# Fitting an antibody to the helices and loops of an antitoxin

How can an antibody hold a surface that mixes oily side chains with exposed backbone? The first favor close packing, while the second needs hydrogen-bond partners once water is displaced. That was the problem posed by an antitoxin Xre/MbcA/ParS-like toxin-binding domain-containing protein from Pseudomonadota.

The target sequence: MTSNEDITSLTALVQRMVDESGNPQGFDARAWLDHWLVSAVPALGGRRPLDVLKEPAGLDLLRGVLLNAQSGTFS

The starting antibody Fv: VH: EVQLAESGGGLVQPGGSLRLSCAASGFTLSKFGMHWVRQVTGNGLEWVSTITGDGTTHYSDSVKGRFTVSRENAKNALFLQINGLRAGDTAVYYCARVSLFLGFGFDLWGRGTLVTVSS VL: DIQMTQSPSSLSASLGDRVTITCRASQTIRDDLNWYQQKPGKAPKLLIYGASNLLIGVPSRFSGSGSGTDFTLTISSLQPEDFATYYCQQAYDLTSYTFGQGTRLEIK

Predicted starting complex, target first:
Amino acid sequence: MTSNEDITSLTALVQRMVDESGNPQGFDARAWLDHWLVSAVPALGGRRPLDVLKEPAGLDLLRGVLLNAQSGTFS
Amino acid sequence: EVQLAESGGGLVQPGGSLRLSCAASGFTLSKFGMHWVRQVTGNGLEWVSTITGDGTTHYSDSVKGRFTVSRENAKNALFLQINGLRAGDTAVYYCARVSLFLGFGFDLWGRGTLVTVSS
Amino acid sequence: DIQMTQSPSSLSASLGDRVTITCRASQTIRDDLNWYQQKPGKAPKLLIYGASNLLIGVPSRFSGSGSGTDFTLTISSLQPEDFATYYCQQAYDLTSYTFGQGTRLEIK
């Protein structure tokens, strides 16, 4: 498990979610993700996603958090 | 083309009801948090209600118990049932989409539909 | 609910002026503050998210700053198309959004 592969995977997810919104022009998915990774996220109990990524199944948890946040679902 | 289009506004007597509709095109409505926001002529914006992708709803205190937001995924449409209407409910009603990537801001709005409650 | 207070309520300015609008939250909202522009007869348009991030297509003369409770929207050189009403919005409590009362910007 490398953080670079995980970052690439999350960047691709963010880009796909933006494409599905119909407004992909000029959006920098990696820059957005870099900021999100170090932000305190309420759905993670205030933890930073970067710290969660170090845990087993952290990548899958973060994917779920992103998809839920877009739909407005709080877990 | 990514769009929202509201309809169903009109003139109604106090205590009356209307059903507002919002048609979405160019995106799947159920993948986004969706909102109703209203604006009294010459006044500011007031958030009214939210429906999430999993169907959870939230309402401002001013409309709780009188308004019901719903979604029909097969029609890709959002609805607001507005009951017990009062003069203070006279406003333009917008539907709006929220974007996670834009700070949970409302990045897409319809043109609005006018609800007028007669005296 | 988190109360959002804008200042001033209205403002007259000349073309080329630097314009500043402020927004104050009744409690800390971190940087979860969005700015909207609304022209007469039109729906609001998102300009700035997360206090300081411009949407694509928004002119660079617009900027936002602040965190916590105090936020500022600045237009560095006012242009004719900037006459509008501006609203702030907290996006900290996602179950009960609130907007500032608006600031109407007029050309002198």
């Amino acid at each position: 498990m490398t953080s670079n592969e995980d970052i690439t995977s999350l960047t691709a997810l963010v880009q796909r979610m933006v494409d599905e919104s119909g407004n992909p022009q000029g959006f920098d998915a990696r820059a957005w993700l870099d900021h999100w990774l170090v932000s305190a996220v309420p759905a993670l109990g205030g933890r930073r996603p970067l710290d969660v990524l170090k845990e087993p199944a952290g990548l899958d948890l973060l994917r779920g958090v992103l998809l839920n946040a877009q739909s407005g679902t709080f877990s | 083309e990514v769009q929202l289009a509201e309809s169903g506004g009109g003139l109604v007597q106090p205590g009356g009801s209307l059903r507002l509709s919002c048609a979405a095109s160019g995106f799947t409505l159920s993948k986004f948090g969706m909102h109703w926001v209203r604006q009294v002529t010459g006044n500011g914006l007031e958030w009214v209600s939210t429906i999430t992708g999993d169907g959870t709803t939230h309402y401002s205190d001013s409309v709780k118990g009188r308004f019901t937001v719903s979604r029909e995924n097969a029609k890709n449409a959002l609805f607001l049932q507005i009951n017990g209407l009062r003069a203070g409910d006279t406003a333009v009603y917008y539907c709006a989409r929220v974007s996670l990537f834009l700070g949970f801001g409302f990045d897409l709005w319809g043109r609005g539909t006018l609800v007028t409650v007669s005296s | 609910d988190i109360q959002m207070t804008q200042s001033p309520s209205s403002l007259s300015a000349s073309l080329g002026d630097r314009v500043t609008i402020t927004c104050r939250a009744s409690q800390t909202i971190r940087d979860d503050l969005n700015w909207y522009q609304q022209k007469p007869g039109k729906a609001p348009k998102l300009l700035i998210y997360g206090a300081s991030n411009l949407l694509i297509g928004v002119p660079s003369r617009f900027s936002g700053s602040g965190s916590g409770t105090d936020f500022t929207l600045t237009i560095s050189s006012l242009q004719p198309e900037d006459f509008a009403t501006y609203y702030c919005q907290q996006a900290y409590d996602l179950t009960s959004y609130t907007f500032g009362q608006g600031t109407r910007l007029e050309i002198k």

Every structure and binding verdict here was computed, not measured. Numbering runs sequentially along each chain, and the starting Fv was our first working design.

## Mutant 1

We began with serine in place of heavy-chain Gly53, whose backbone hydrogen-bonded to target Ser71, and asparagine in place of light-chain Ile56, which rested against target Gly26. The resulting antibody was predicted to be a far looser binder than the working design. No reliable complex emerged. Serine may have crowded the backbone pairing, though either substitution could have been responsible.

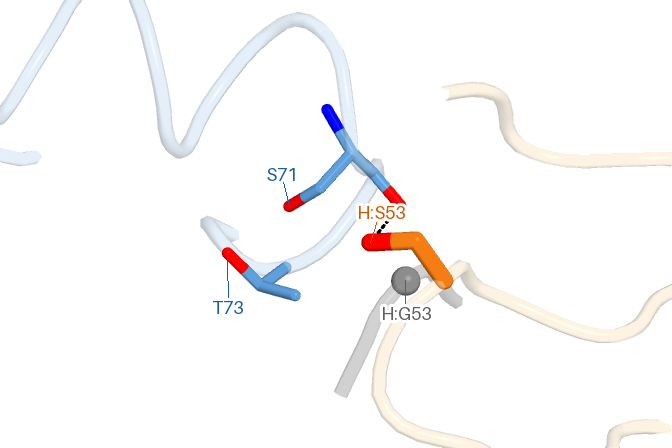
Serine (orange) in place of heavy-chain Gly53 (gray), with target Ser71 and Thr73 (blue). Throughout, dashed lines are the polar contacts of just the one model drawn; only those that persist from model to model count as bonds in the text.

## Mutant 2

Next came tyrosine in place of both heavy-chain Phe101 and light-chain Arg30. The phenylalanine, in CDR-H3, nestled among target Val14, Met17, Val18, Phe27 and Trp32, while the arginine grazed target Ala40 and Pro42. The computed binding call was a large loss. The antibody's placement became uncertain, perhaps because that hydrophobic pocket accommodated a hydroxyl poorly.

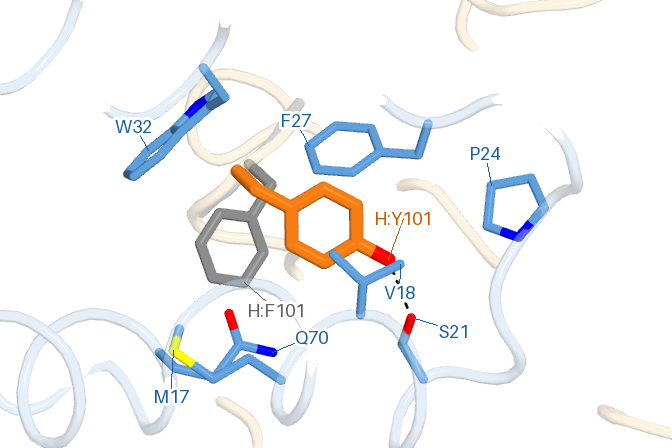
Tyrosine in place of heavy-chain Phe101, with target Met17, Val18, Phe27 and Trp32.

## Mutant 3

Here we had arginine in place of heavy-chain Thr52, which met target Gly72, and alanine in place of the pocket residue, heavy-chain Phe101. Predicted affinity fell steeply, leaving no dependable structure. An emptied pocket or an oversized arginine could explain it.

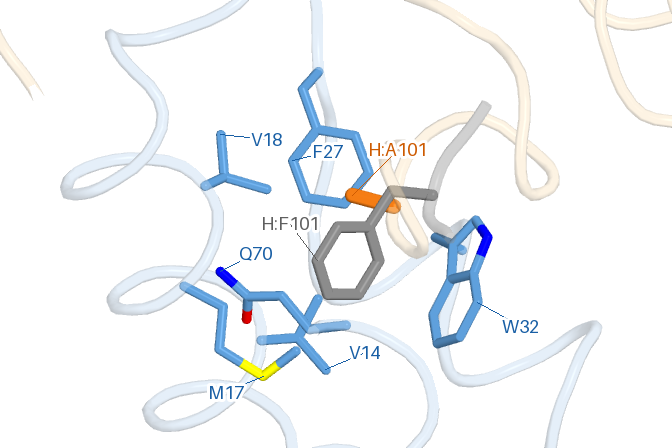
Alanine in place of heavy-chain Phe101, with target Val14, Met17, Val18, Phe27 and Trp32.

## Mutant 4

This mutant carried serine in place of heavy-chain Lys31, salt-bridged to target Glu20, and leucine in place of heavy-chain Ser99, which brushed target Gln70. So altered, the antibody was predicted to bind about as before, and the working design stood. The leucine settled against target Ser21, possibly offsetting the lost salt bridge and lost contacts with target Gly22 and Leu66.

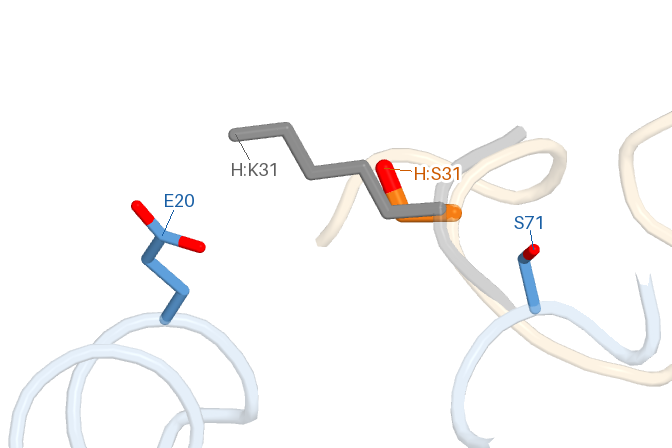
Serine in place of heavy-chain Lys31, with target Glu20 and Ser71.

## Mutant 5

Leucine went in place of heavy-chain Phe32, which lay against target Ser21 and Gln70, and tryptophan in place of heavy-chain Phe101 in the pocket. The modeled consequence was much worse binding. No trustworthy arrangement appeared, but tryptophan may have been too large.

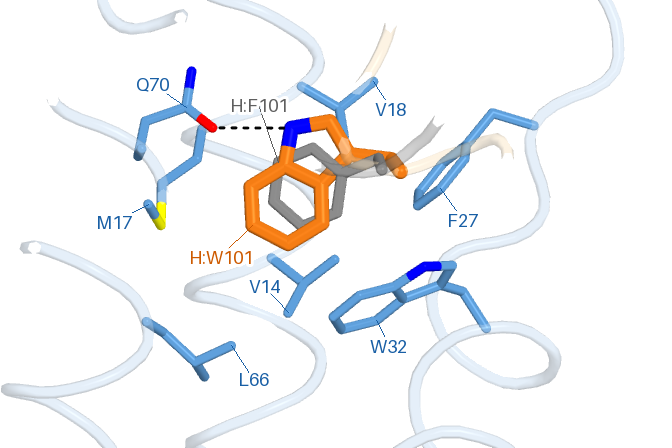
Tryptophan in place of heavy-chain Phe101, with target Val18, Phe27, Trp32 and Leu66.

## Mutant 6

Then came isoleucine in place of heavy-chain Phe32 and alanine in place of light-chain Ile56, which between them had covered target Ser21, Gln70 and Gly26. This made a far looser predicted binder, without a settled geometry. A branched side chain may have been a poor replacement for a flat ring.

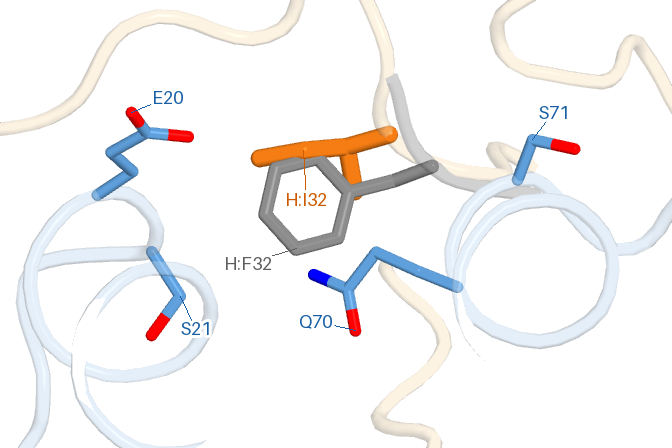
Isoleucine in place of heavy-chain Phe32, with target Ser21 and Gln70.

## Mutant 7

Arginine in place of heavy-chain Lys31, the partner of target Glu20, accompanied tryptophan in place of the pocket's heavy-chain Phe101. The predicted verdict was a large loss of binding, and the new contacts could not be trusted. Since arginine preserved the charge, suspicion fell on tryptophan.

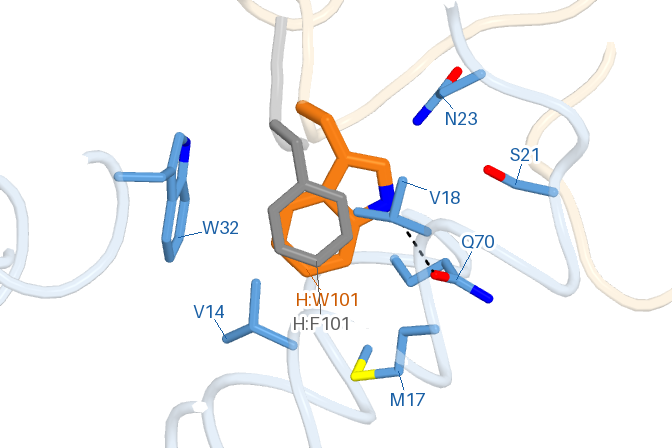
Tryptophan in place of heavy-chain Phe101, with target Val14, Met17, Val18 and Trp32.

## Mutant 8

Tryptophan in place of heavy-chain Phe101 returned, with glutamate in place of heavy-chain Leu100, which touched target Trp32, Leu66, Ala69 and Gln70. Expected affinity dropped sharply, and no clear binding mode remained. Burying a carboxylate probably added to the cost of the larger ring.

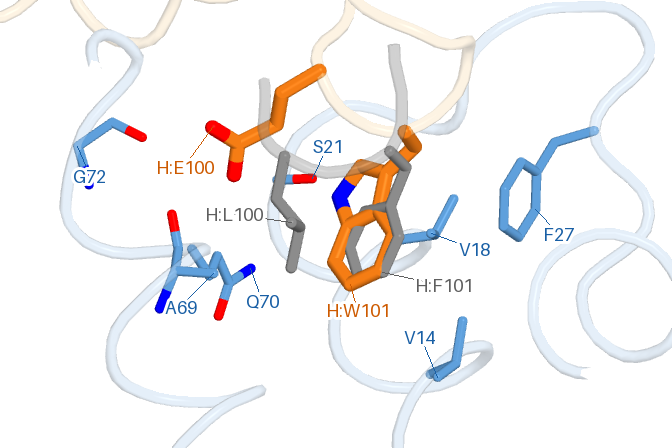
Glutamate and tryptophan in place of heavy-chain Leu100 and Phe101, with target Val18, Phe27, Ala69 and Gln70.

## Mutant 9

This time isoleucine stood in place of heavy-chain Phe101 in the pocket, and methionine in place of light-chain Leu94, beside target Phe74. The antibody was now predicted to bind much less readily. Methionine kept its predecessor's contact. Isoleucine retained target Val18, Phe27 and the backbone hydrogen bond to target Trp32, but missed target Val14 and Met17. Being hydrophobic was apparently insufficient without the ring's reach.

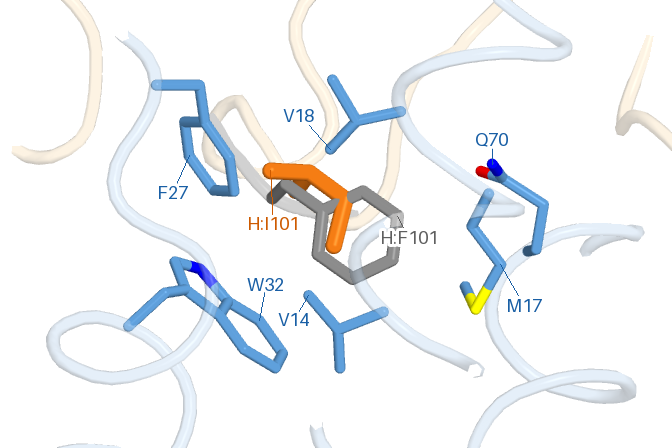
Isoleucine in place of heavy-chain Phe101, with target Val14, Met17, Val18, Phe27 and Trp32.

## Mutant 10

Histidine in place of heavy-chain Arg97, which hydrogen-bonded to the backbone of target Ser21, came with alanine in place of heavy-chain Leu100, against target Trp32, Leu66, Ala69 and Gln70. Modeled binding worsened greatly, with no credible complex. Both shorter side chains may have fallen short of their partners.

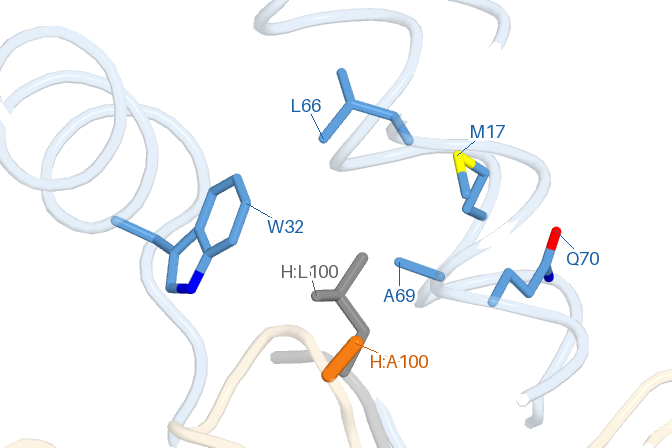
Alanine in place of heavy-chain Leu100, with target Trp32, Leu66, Ala69 and Gln70.

## Mutant 11

We then saw valine in place of heavy-chain Phe32, by target Ser21 and Gln70, and lysine in place of light-chain Leu94, by target Phe74. The result was computed to bind far more loosely, in no definite orientation. Removing a ring, or setting a charge beside the target's ring, could have done it.

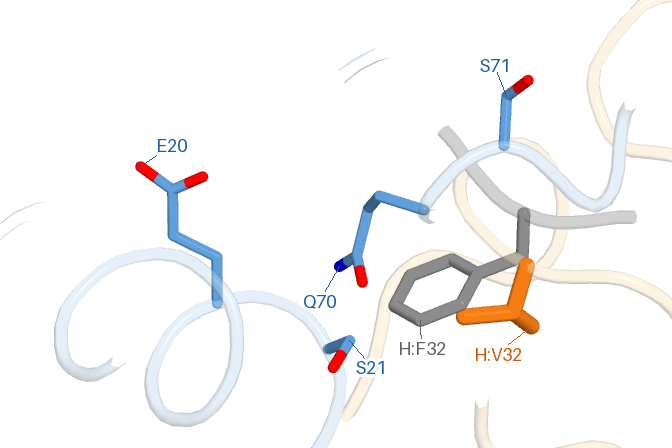
Valine in place of heavy-chain Phe32, with target Ser21 and Gln70.

## Mutant 12

A single substitution put serine in place of heavy-chain Thr52, the CDR-H2 residue against target Gly72. The computed binding call was a gain, and this became the working design. Serine kept that contact, while heavy-chain Phe104 newly reached target Phe74. Losing a methyl group may have let this target loop settle closer.

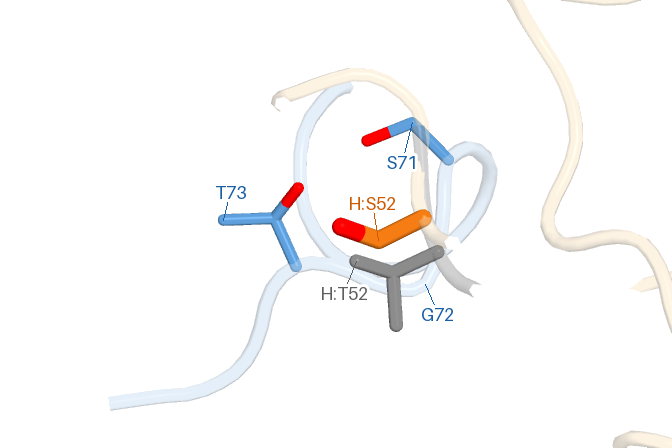
Serine in place of heavy-chain Thr52, with target Ser71, Gly72 and Thr73.

## Mutant 13

Next were tryptophan in place of heavy-chain Phe32, against target Ser21 and Gln70, and phenylalanine in place of light-chain Leu94, against target Phe74. Predicted affinity fell far below the working design's. Both rings kept those partners, but heavy-chain Lys31 lost its salt bridge to target Glu20, and heavy-chain Arg97 its packing against target Ser21. The added bulk seemingly displaced neighbors.

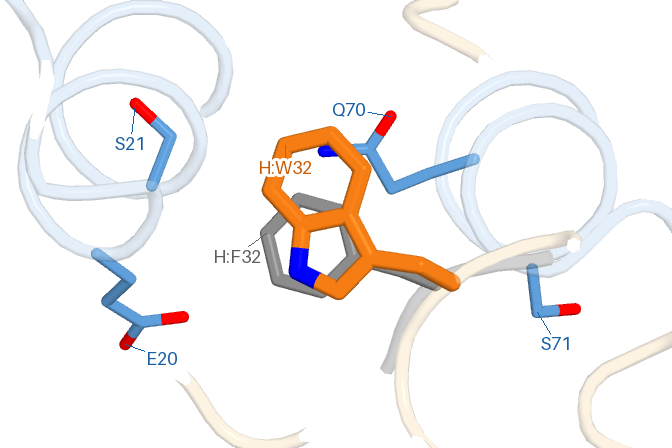
Tryptophan in place of heavy-chain Phe32, with target Glu20, Ser21 and Gln70.

## Mutant 14

Phenylalanine went in place of heavy-chain Leu29, and arginine in place of heavy-chain Leu102. Neither leucine had touched the target consistently. The antibody was now predicted to bind more readily, and both substitutions were kept.

The arginine only skimmed target Asn23 and Phe27, and the phenylalanine made no lasting contact. Nearby, however, heavy-chain Phe27 met target Ser21, and heavy-chain Thr28 paired backbones with target Glu20, suggesting that CDR-H1 had shifted. Heavy-chain Lys31 lost packing but kept its salt bridge, and light-chain Ile56 left target Gly26.

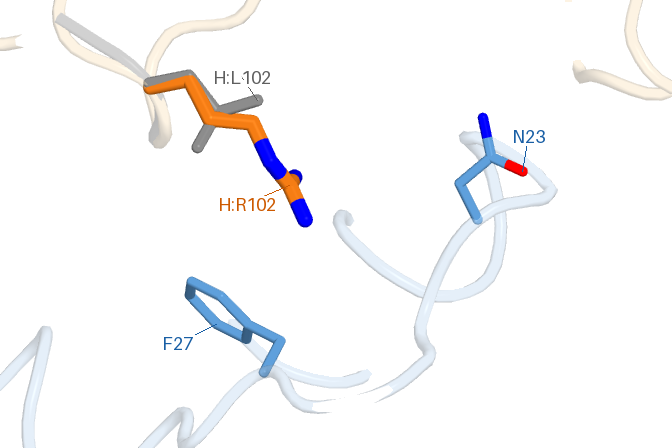
Arginine in place of heavy-chain Leu102, with target Asn23 and Phe27.

## Mutant 15

Asparagine in place of heavy-chain Ser99, which brushed target Gln70, came with glutamate in place of light-chain Leu55, which had no regular target partner. Modeled binding improved, and the pair joined the working design. Asparagine lightly touched target Ser21 and Gln70, while glutamate found no steady partner. Heavy-chain Gly53 gained further hydrogen bonding to target Ser71, and light-chain Ile56 regained target Gly26. The benefit looked indirect and could not be assigned to either substitution.

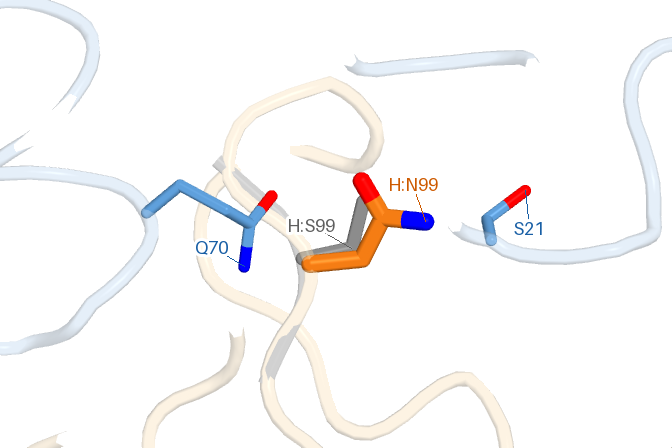
Asparagine in place of heavy-chain Ser99, with target Ser21 and Gln70.

## Mutant 16

Alanine stood in place of heavy-chain Ser52, against target Gly72, and asparagine in place of light-chain Arg30, which grazed target Pro42. The result was predicted to bind about as tightly as the working design and was not adopted. Alanine kept its contact, asparagine had no stable one, and the added hydrogen bond from heavy-chain Gly53 disappeared. Small size may have mattered more here than serine's hydroxyl.

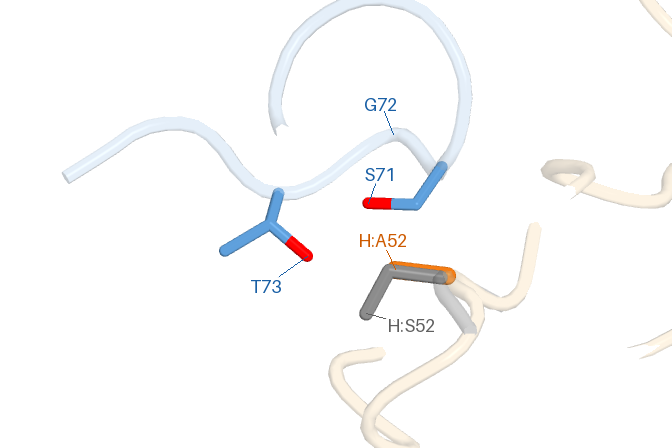
Alanine in place of heavy-chain Ser52, with target Ser71, Gly72 and Thr73.

## What this target wanted

The best design came from mutant 15 and was predicted to bind far better than the start. It carried heavy-chain Phe29, Ser52, Asn99 and Arg102, with light-chain Glu55.

Its sequence: VH: EVQLAESGGGLVQPGGSLRLSCAASGFTFSKFGMHWVRQVTGNGLEWVSTISGDGTTHYSDSVKGRFTVSRENAKNALFLQINGLRAGDTAVYYCARVNLFRGFGFDLWGRGTLVTVSS VL: DIQMTQSPSSLSASLGDRVTITCRASQTIRDDLNWYQQKPGKAPKLLIYGASNLEIGVPSRFSGSGSGTDFTLTISSLQPEDFATYYCQQAYDLTSYTFGQGTRLEIK

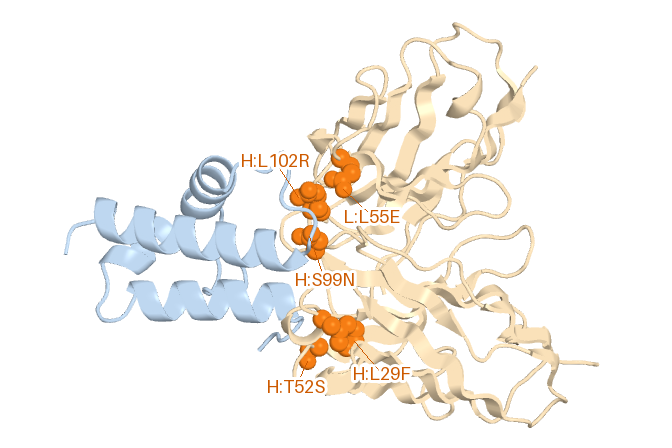
The final complex, with the target pale blue, the antibody pale orange and the substituted side chains as orange spheres.

The predictions favored a hydrophobic CDR-H3 tip, with heavy-chain Phe101 filling the pocket and heavy-chain Leu100 beside it. Around that, they favored heavy-chain Phe32 against target Ser21 and Gln70, heavy-chain Arg97 bonded to target Ser21, and heavy-chain Phe104 and light-chain Leu94 against target Phe74. Exposed target backbone was met by the backbone of heavy-chain Thr28, Gly33 and Gly53, with a small side chain preferred at heavy-chain position 52.

They argued most consistently against replacing heavy-chain Phe101 or Phe32, whether with larger or smaller residues, and against shortening or charging heavy-chain Leu100, although each of those substitutions came paired with another. The predicted gains came from leaving that core intact and adjusting the residues around it.